# Substitutions in a minibinder against Klebsiella TolB

The target is the translocation protein TolB from Klebsiella.

Target sequence: MAFALSKTGSLNLYVMDLGSGQIRQVTNGRSNNTEPSWFPDSQNLAFTSDQAGRPQVYKVNINGGTPQRITWEGSQNQDADVSADGKTMVMVSSAGGQQHIAKQDLETGGVQVLSSTFFRRNAKSGT

Starting binder sequence: RRRRRRRLKRKARLLLKAAREAIEEGLIKDEEQREINEALADFAAIVLSRDDDDDDDKVTAEVAGYRIILTA

The predicted pose of the binder on its target:
């Protein structure tokens, strides 16, 4: 189970083992890290971070490592939902002051706009 | 919308059960982690008590000095 939590300052990601109730901090630092989505491997999270100045999607292994930025197109990307097969994700993407739903191929990095003028508050429309 | 609400409430039920059981069974030895588990149990109870609102894809609350966000 993944969630965002802040005691003071910025939000970071945490994971609870539902069997033991043990909680592990996954991200740290001064950026806001929110909106986690699991990869199907149960080892990696996609999440929204403002560490690059504007919201972008990053990937992190819950067992350690530095989060890696995985969105590079558009001015902002947020609220990613990783597909059940882990090969794509959908997200809210911004370009030119317009928000749209985009789909990214996680192997190639290619981005396809699914709705160019439609705002969806949440990119979690069902897979 | 009802599907997203059900996912949030399902997550909240799992969170509440896991946090409370771990506290009751004495599985949480670190004081800070126990505080977080207690805050999460209270947060989950808040989520479970909510009616359907416009916050159907995530819930934010401040509990015991923690700001917590659960995403559907």
């Amino acid at each position: 189970m993944a969630f965002a939590l802040s005691k003071t300052g910025s939000l970071n990601l945490y994971v609870m083992d539902l069997g033991s109730g043990q909680i592990r901090q996954v991200t740290n630092g001064r950026s806001n890290n929110t909106e986690p989505s699991w990869f199907p491997d149960s080892q990696n999270l996609a999440f929204t971070s403002d560490q690059a100045g504007r919201p972008q999607v990053y990937k992190v292994n819950i067992n350690g490592g530095t989060p890696q930025r995985i969105t590079w197109e558009g001015s902002q990307n947020q609220d990613a939902d990783v597909s059940a097969d882990g090969k794509t994700m959908v997200m809210v993407s911004s370009a030119g002051g317009q928000q749209h739903i985009a789909k990214q191929d996680l192997e190639t990095g290619g981005v396809q706009v699914l709705s160019s003028t439609f705002f969806r508050r949440n990119a979690k429309s069902g897979t | 919308r009802r599907r997203r609400r059900r996912r949030l409430k399902r997550k909240a039920r799992l969170l509440l059960k896991a946090a409370r059981e771990a506290i009751e069974e004495g599985l949480i030895k670190d004081e800070e982690q126990r505080e977080i588990n207690e805050a999460l149990a209270d947060f989950a109870a808040i989520v479970l008590s909510r009616d359907d609102d416009d916050d159907d894809d995530k819930v934010t609350a401040e509990v015991a000095g923690y700001r917590i966000i659960l995403t559907a």

Every structure here, and every gain, loss or neutral effect, is a computational estimate rather than a measurement.

## Design 1: K11F, Q33H, I69L, A72Y

In the starting binder, the first baseline, K11 touches target M1, Q33 hydrogen-bonds to target I23's backbone, I69 pairs backbones with target A4, and A72 grazes target K124. In this variant, the predicted interaction is greatly weakened. It cannot be placed reliably on the target, so contacts offer no explanation.

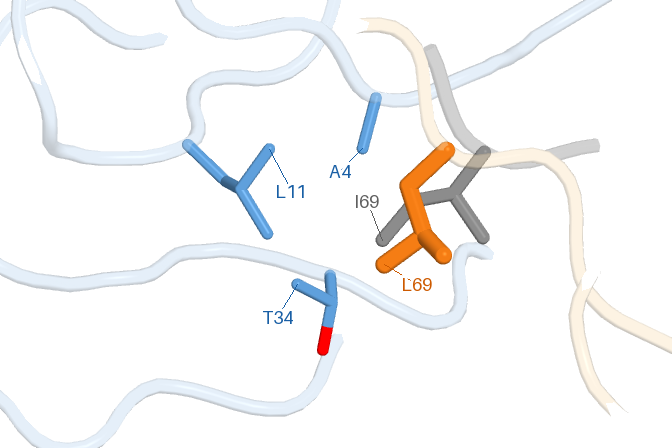
I69L near target A4, L11 and T34, with the old side chain gray, the new one orange and target residues blue. Throughout, dashed lines are the polar contacts of just the one model drawn; the description keeps to bonds found in a majority of the models.

## Design 2: L15F

Binder L15, on the first helix, rests against target M16. Compared with the baseline, L15F is predicted to reduce affinity sharply. The ring reaches target M1 and F3 as well as M16, but may be too bulky and rigid to settle among them.

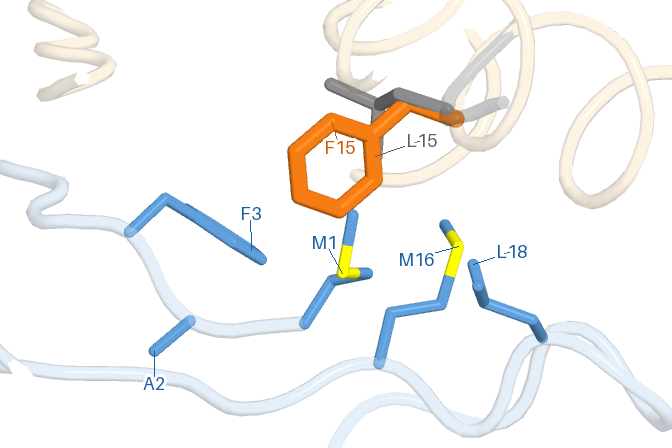
L15F with target M1, A2, F3, M16 and L18.

## Design 3: L14V, Q33R, R67S, L70F

Binder L14 touches target M1 and L18, Q33 bonds to target I23, R67 pairs backbones with target S6, and L70 skims target M1 through F3. This variant is flagged as probably far looser than the baseline. Its binding geometry is uncertain, and no single substitution can be blamed.

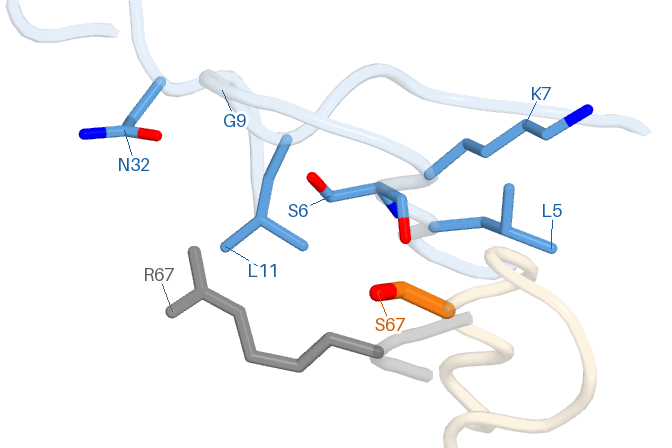
R67S, overlaid on the earlier pose, with target L5, S6, K7, G9, L11 and N32.

## Design 4: Q33N, L70W

Binder Q33, on the second helix, bonds to target I23, while L70, on the second strand, only brushes the target. All told, the variant is expected to bind much more weakly. N33 keeps the bond, and W70 meets target M1, F3 and the A2 backbone. However, binder L14, L40 and I68 lose target L18, I23 and L5 respectively, suggesting that the large indole disturbs the surrounding fit.

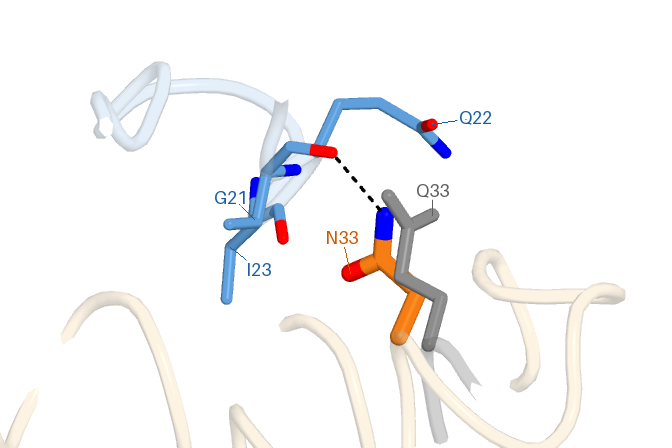
Q33N with target G21, Q22 and I23.

## Design 5: I28V

Binder I28, in the loop between the helices, lightly touches target S20, G21 and Q22. With I28V, the modelled interaction is preserved. Valine makes the same glancing contact, so the missing carbon probably contributes little here. The baseline stays.

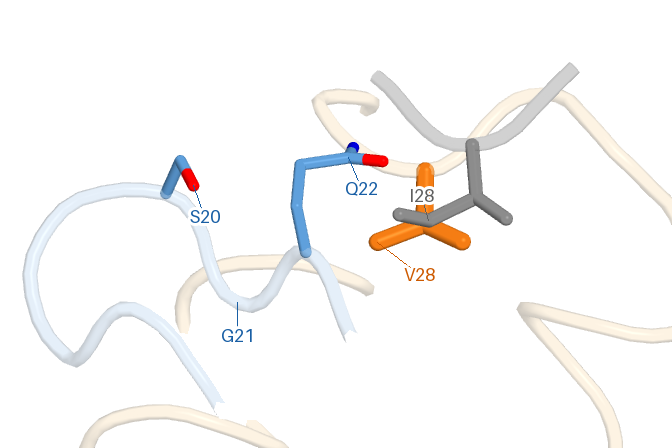
I28V with target S20, G21 and Q22.

## Design 6: L15Q, N37K, Y66W, I68D

Binder L15 touches target M16, N37 hydrogen-bonds to target G21's backbone, and Y66 and I68 lie against target L5. Together, the substitutions are predicted to reduce affinity greatly. No dependable complex emerges. Putting polar or charged groups against M16 and L5 is a plausible cost, though it is not isolated.

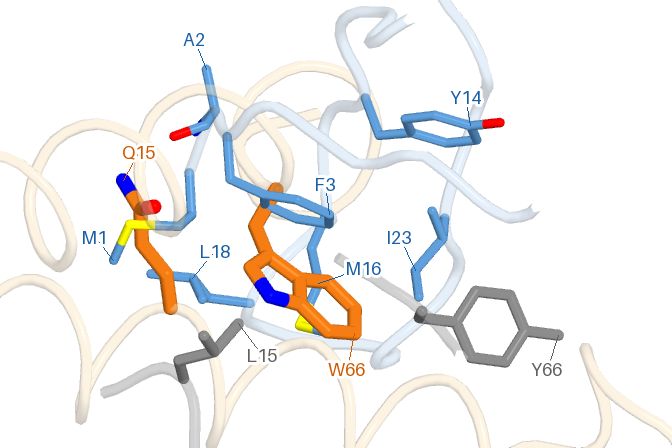
L15Q and Y66W, overlaid on the earlier pose, with target M1, A2, F3, Y14, M16, L18 and I23.

## Design 7: K11F

Binder K11, on the first helix, lies against target M1. K11F is flagged as probably looser than the baseline. Phenylalanine also touches M1, so contacts do not explain the decline. It is milder than in design 1, suggesting that the other substitutions there add harm.

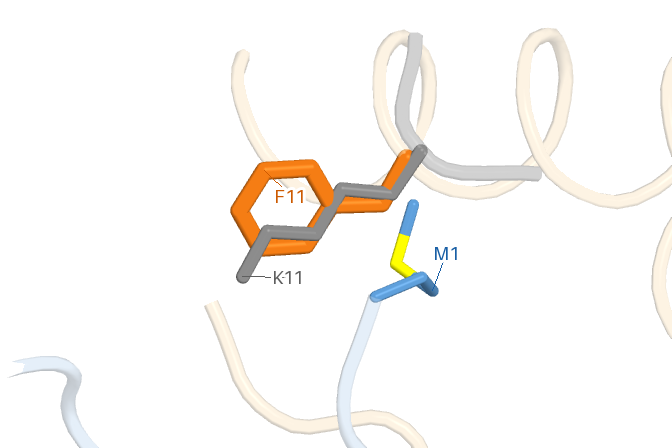
K11F with target M1.

## Design 8: D57P

Binder D57, in the loop before the first strand, touches target N122 and sits near the similarly charged target D79. Overall, D57P is expected to bind no differently. Proline makes no lasting contact, so relief from repulsion may offset the lost packing. It is not adopted.

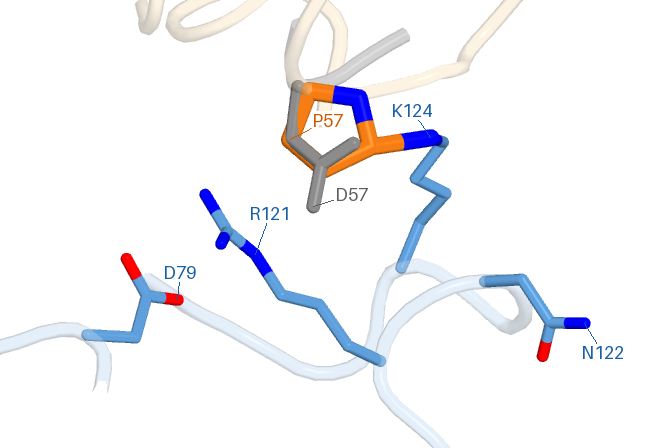
D57P with target D79, R121, N122 and K124.

## Design 9: L27R

Binder L27, in the loop between the helices, hydrogen-bonds through its backbone to target Q22. In the L27R variant, the computed interaction holds steady. Arginine instead bonds to the backbone of target G19 and S20, and binder T71 picks up target E35. This looks like an even exchange, and the baseline stays.

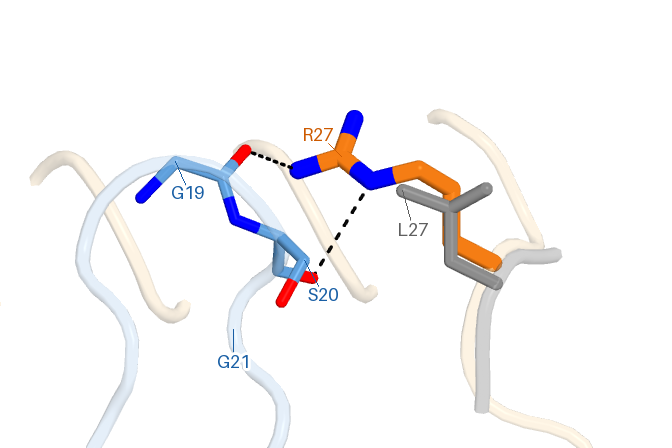
L27R with target G19, S20 and G21.

## Design 10: L15W, L40I, I69W, A72W

Binder L15 touches target M16, L40 meets target F3 and I23, I69 pairs with target A4 beside target L11, and A72 grazes target K124. Against the baseline, this set is predicted to reduce affinity severely. Its placement is unreliable. The tryptophans may crowd the interface, consistent with L15F.

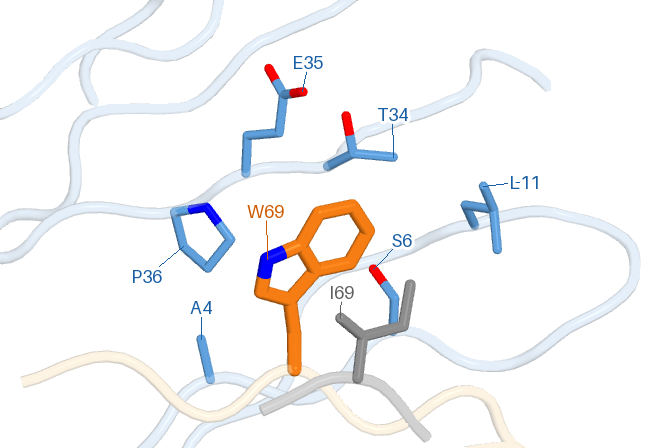
I69W with target A4, S6, L11, T34, E35 and P36.

## Design 11: L15M

Binder L15 sits against target M16. L15M is flagged as probably tighter and becomes the baseline. Methionine reaches target M1 and F3. Phenylalanine reaches them too, so the advantage likely comes from a slender, flexible chain that adapts to this hydrophobic patch.

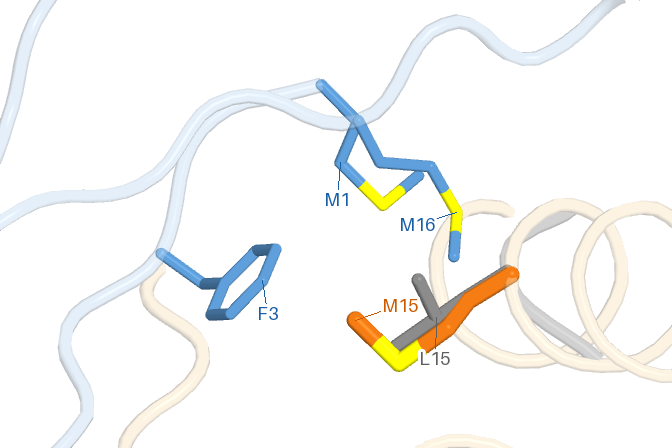
L15M with target M1, F3 and M16.

## Design 12: K11V, I69M

Binder K11 touches target M1, and I69 pairs with target A4 while touching target L11. On balance, the variant is expected to bind like the baseline, which stays. V11 keeps M1, while M69 keeps the pairing and shifts its side chain to target T34. Contacts elsewhere come and go, but the intact backbone pairing may explain the tolerance.

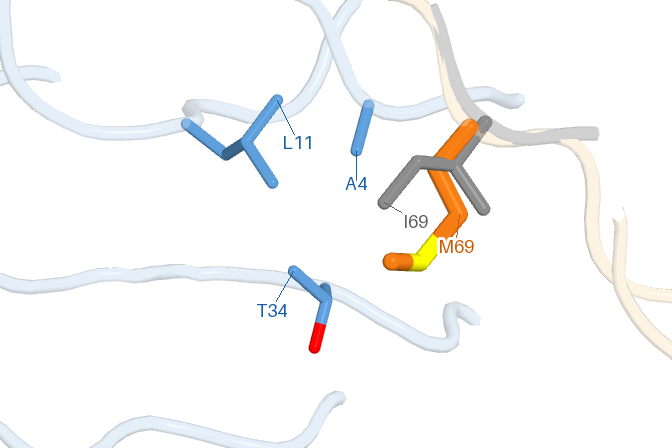
I69M with target A4, L11 and T34.

## Design 13: R4W, A19F, D55P, D57G

In this baseline, binder R4 and D55 have no persistent target contact, A19 brushes target M16, and D57 sits near target D79. In the variant, the predicted interaction is much weakened. W4 reaches target K124, F19 and P55 only graze the target, and G57 makes no stable contact. These changes do not explain the drop.

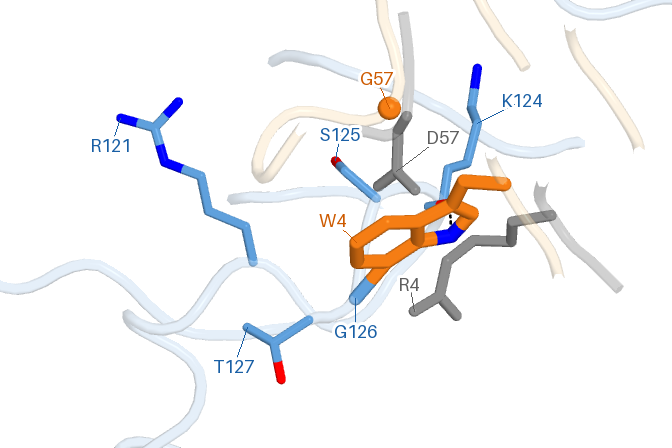
R4W and D57G with target R121, K124, S125, G126 and T127.

## Design 14: R4N, N37L

Binder R4 has no regular partner, and N37, on the second helix, hydrogen-bonds to target G21's backbone. The pair is predicted to enhance affinity, and both enter the baseline. L37 lies against target G21 and I23, binder A18 gains target M16, and binder I28 settles onto target G21 and Q22. Nonpolar packing plausibly outweighs the lost bond, although N4, which still lacks a partner, cannot be ruled out.

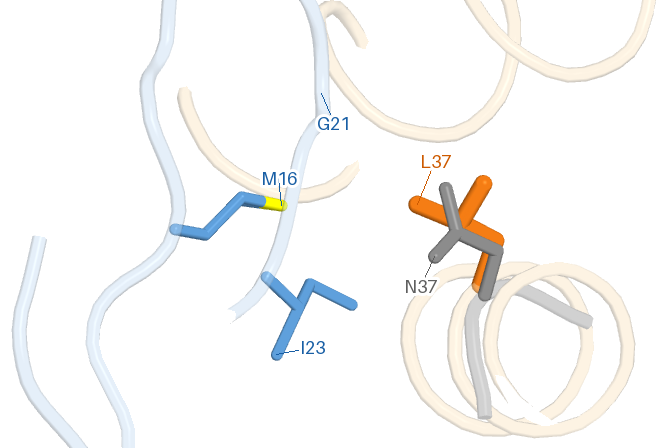
N37L with target M16, G21 and I23.

## Design 15: L14E, E25K, L27R, D30S

Binder L14 touches target M1 and L18, while E25, L27 and D30 have no consistent contact in this baseline. The variant is flagged as probably indistinguishable from the baseline and is not adopted. E14 keeps only L18, R27's backbone bonds to target Q22, and binder I28 and L37 lose some packing. Position 14 may be exposed enough to tolerate a charge.

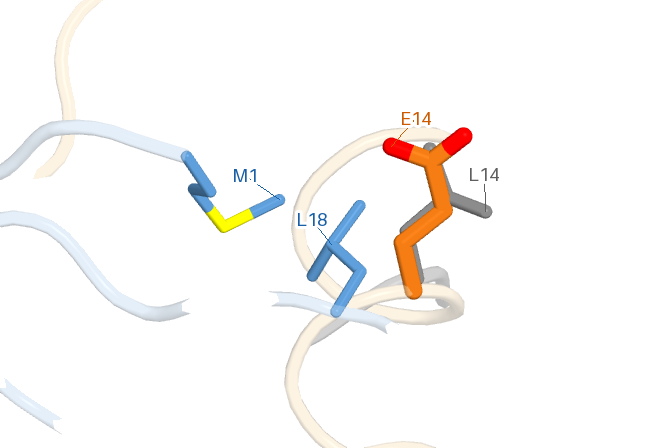
L14E with target M1 and L18.

## Design 16: R3P, A18T, E38Q, D57K

Binder R3 and E38 lack stable contacts, A18 touches target M16 and L18, and D57 faces target D79. All told, the variant is expected to bind more strongly, and the whole set enters the baseline. T18 keeps alanine's partners, while K57 forms salt bridges with target D79 and D81. Turning repulsion into attraction is the likeliest reason, since removing the charge with D57P is neutral, but K57 is never tested alone.

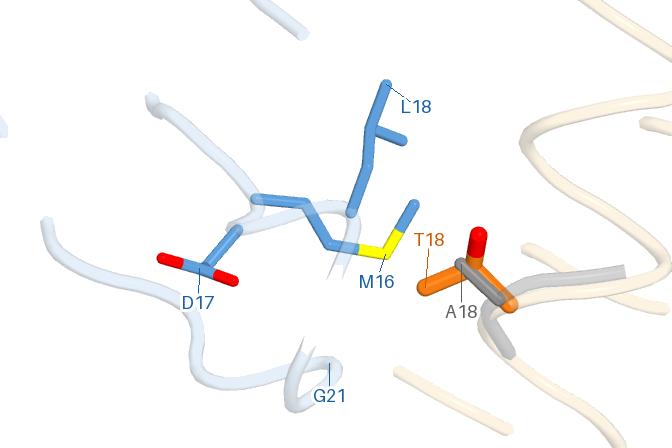
A18T with target M16, D17, L18 and G21.

## Design 17: M15Q, I28R, L37Q, T71V

Binder M15 now touches target M1 and M16, I28 meets target G21 and Q22, L37 rests on target I23, and T71 touches target E35. In this variant, the predicted interaction is greatly weakened, and the baseline stays. No trustworthy arrangement emerges. Making positions 15, 28 and 37 polar together probably undermines the hydrophobic packing.

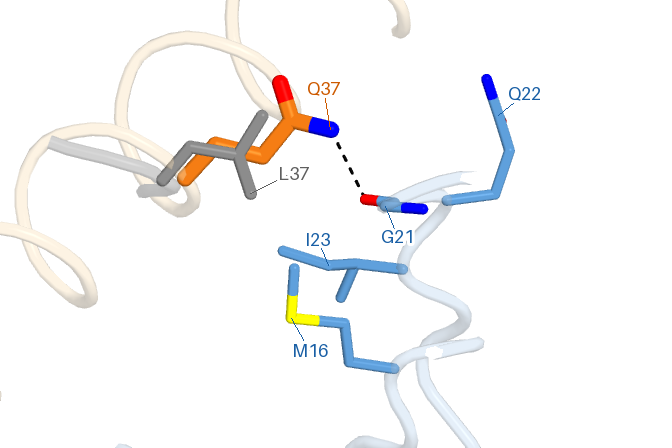
L37Q with target M16, G21, Q22 and I23.

## What the predictions favor

Design 16 is the best overall, carrying R3P, R4N, L15M, A18T, N37L, E38Q and D57K. Its interface is modelled with confidence, and it is predicted to bind far better than the start.

Final binder sequence: RRPNRRRLKRKARLMLKTAREAIEEGLIKDEEQREILQALADFAAIVLSRDDDDDDKKVTAEVAGYRIILTA

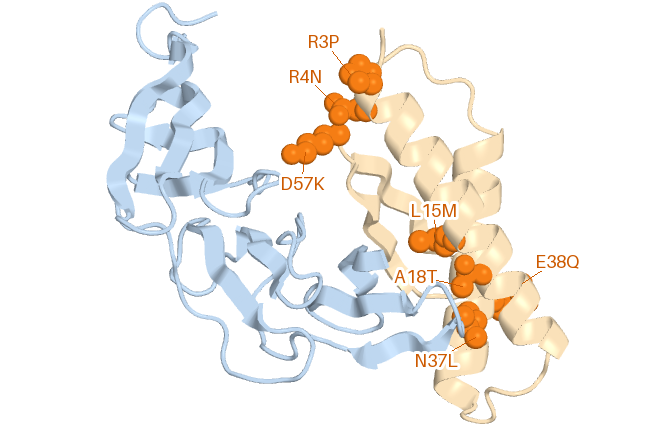
The final complex, with the target pale blue, the binder pale orange and side chains that differ from the start as orange spheres.

The predictions favor a binder that pairs with the target's strand and covers the neighboring hydrophobic surface. Binder R67 and I69 pair backbones with target S6 and A4, while Y66 and I68 supply nonpolar cover for target L5.

On the helices, flexible methionine is preferred at binder position 15, against target M1 and M16, and this is the only gain isolated to one substitution. Small T18 fits against target M16 and L18. Aliphatic I36, L37 and L40 cover target I23 and F3, and Q33 bonds to the I23 backbone.

Complementary charges complete the modelled interface: binder K57 faces target D79 and D81, binder K58 faces target E35, and binder E35 faces target K7. Binder loop positions 27 and 28 tolerate the single substitutions tried.

The predictions argue against phenylalanine at binder positions 11 and 15. Less certainly, because the evidence comes from combined substitutions, they disfavor tryptophan along the pairing strand and polar side chains at 15, 37 and 68. Extra contact alone is a poor guide: this surface appears to favor side chains that fit without displacing their neighbors.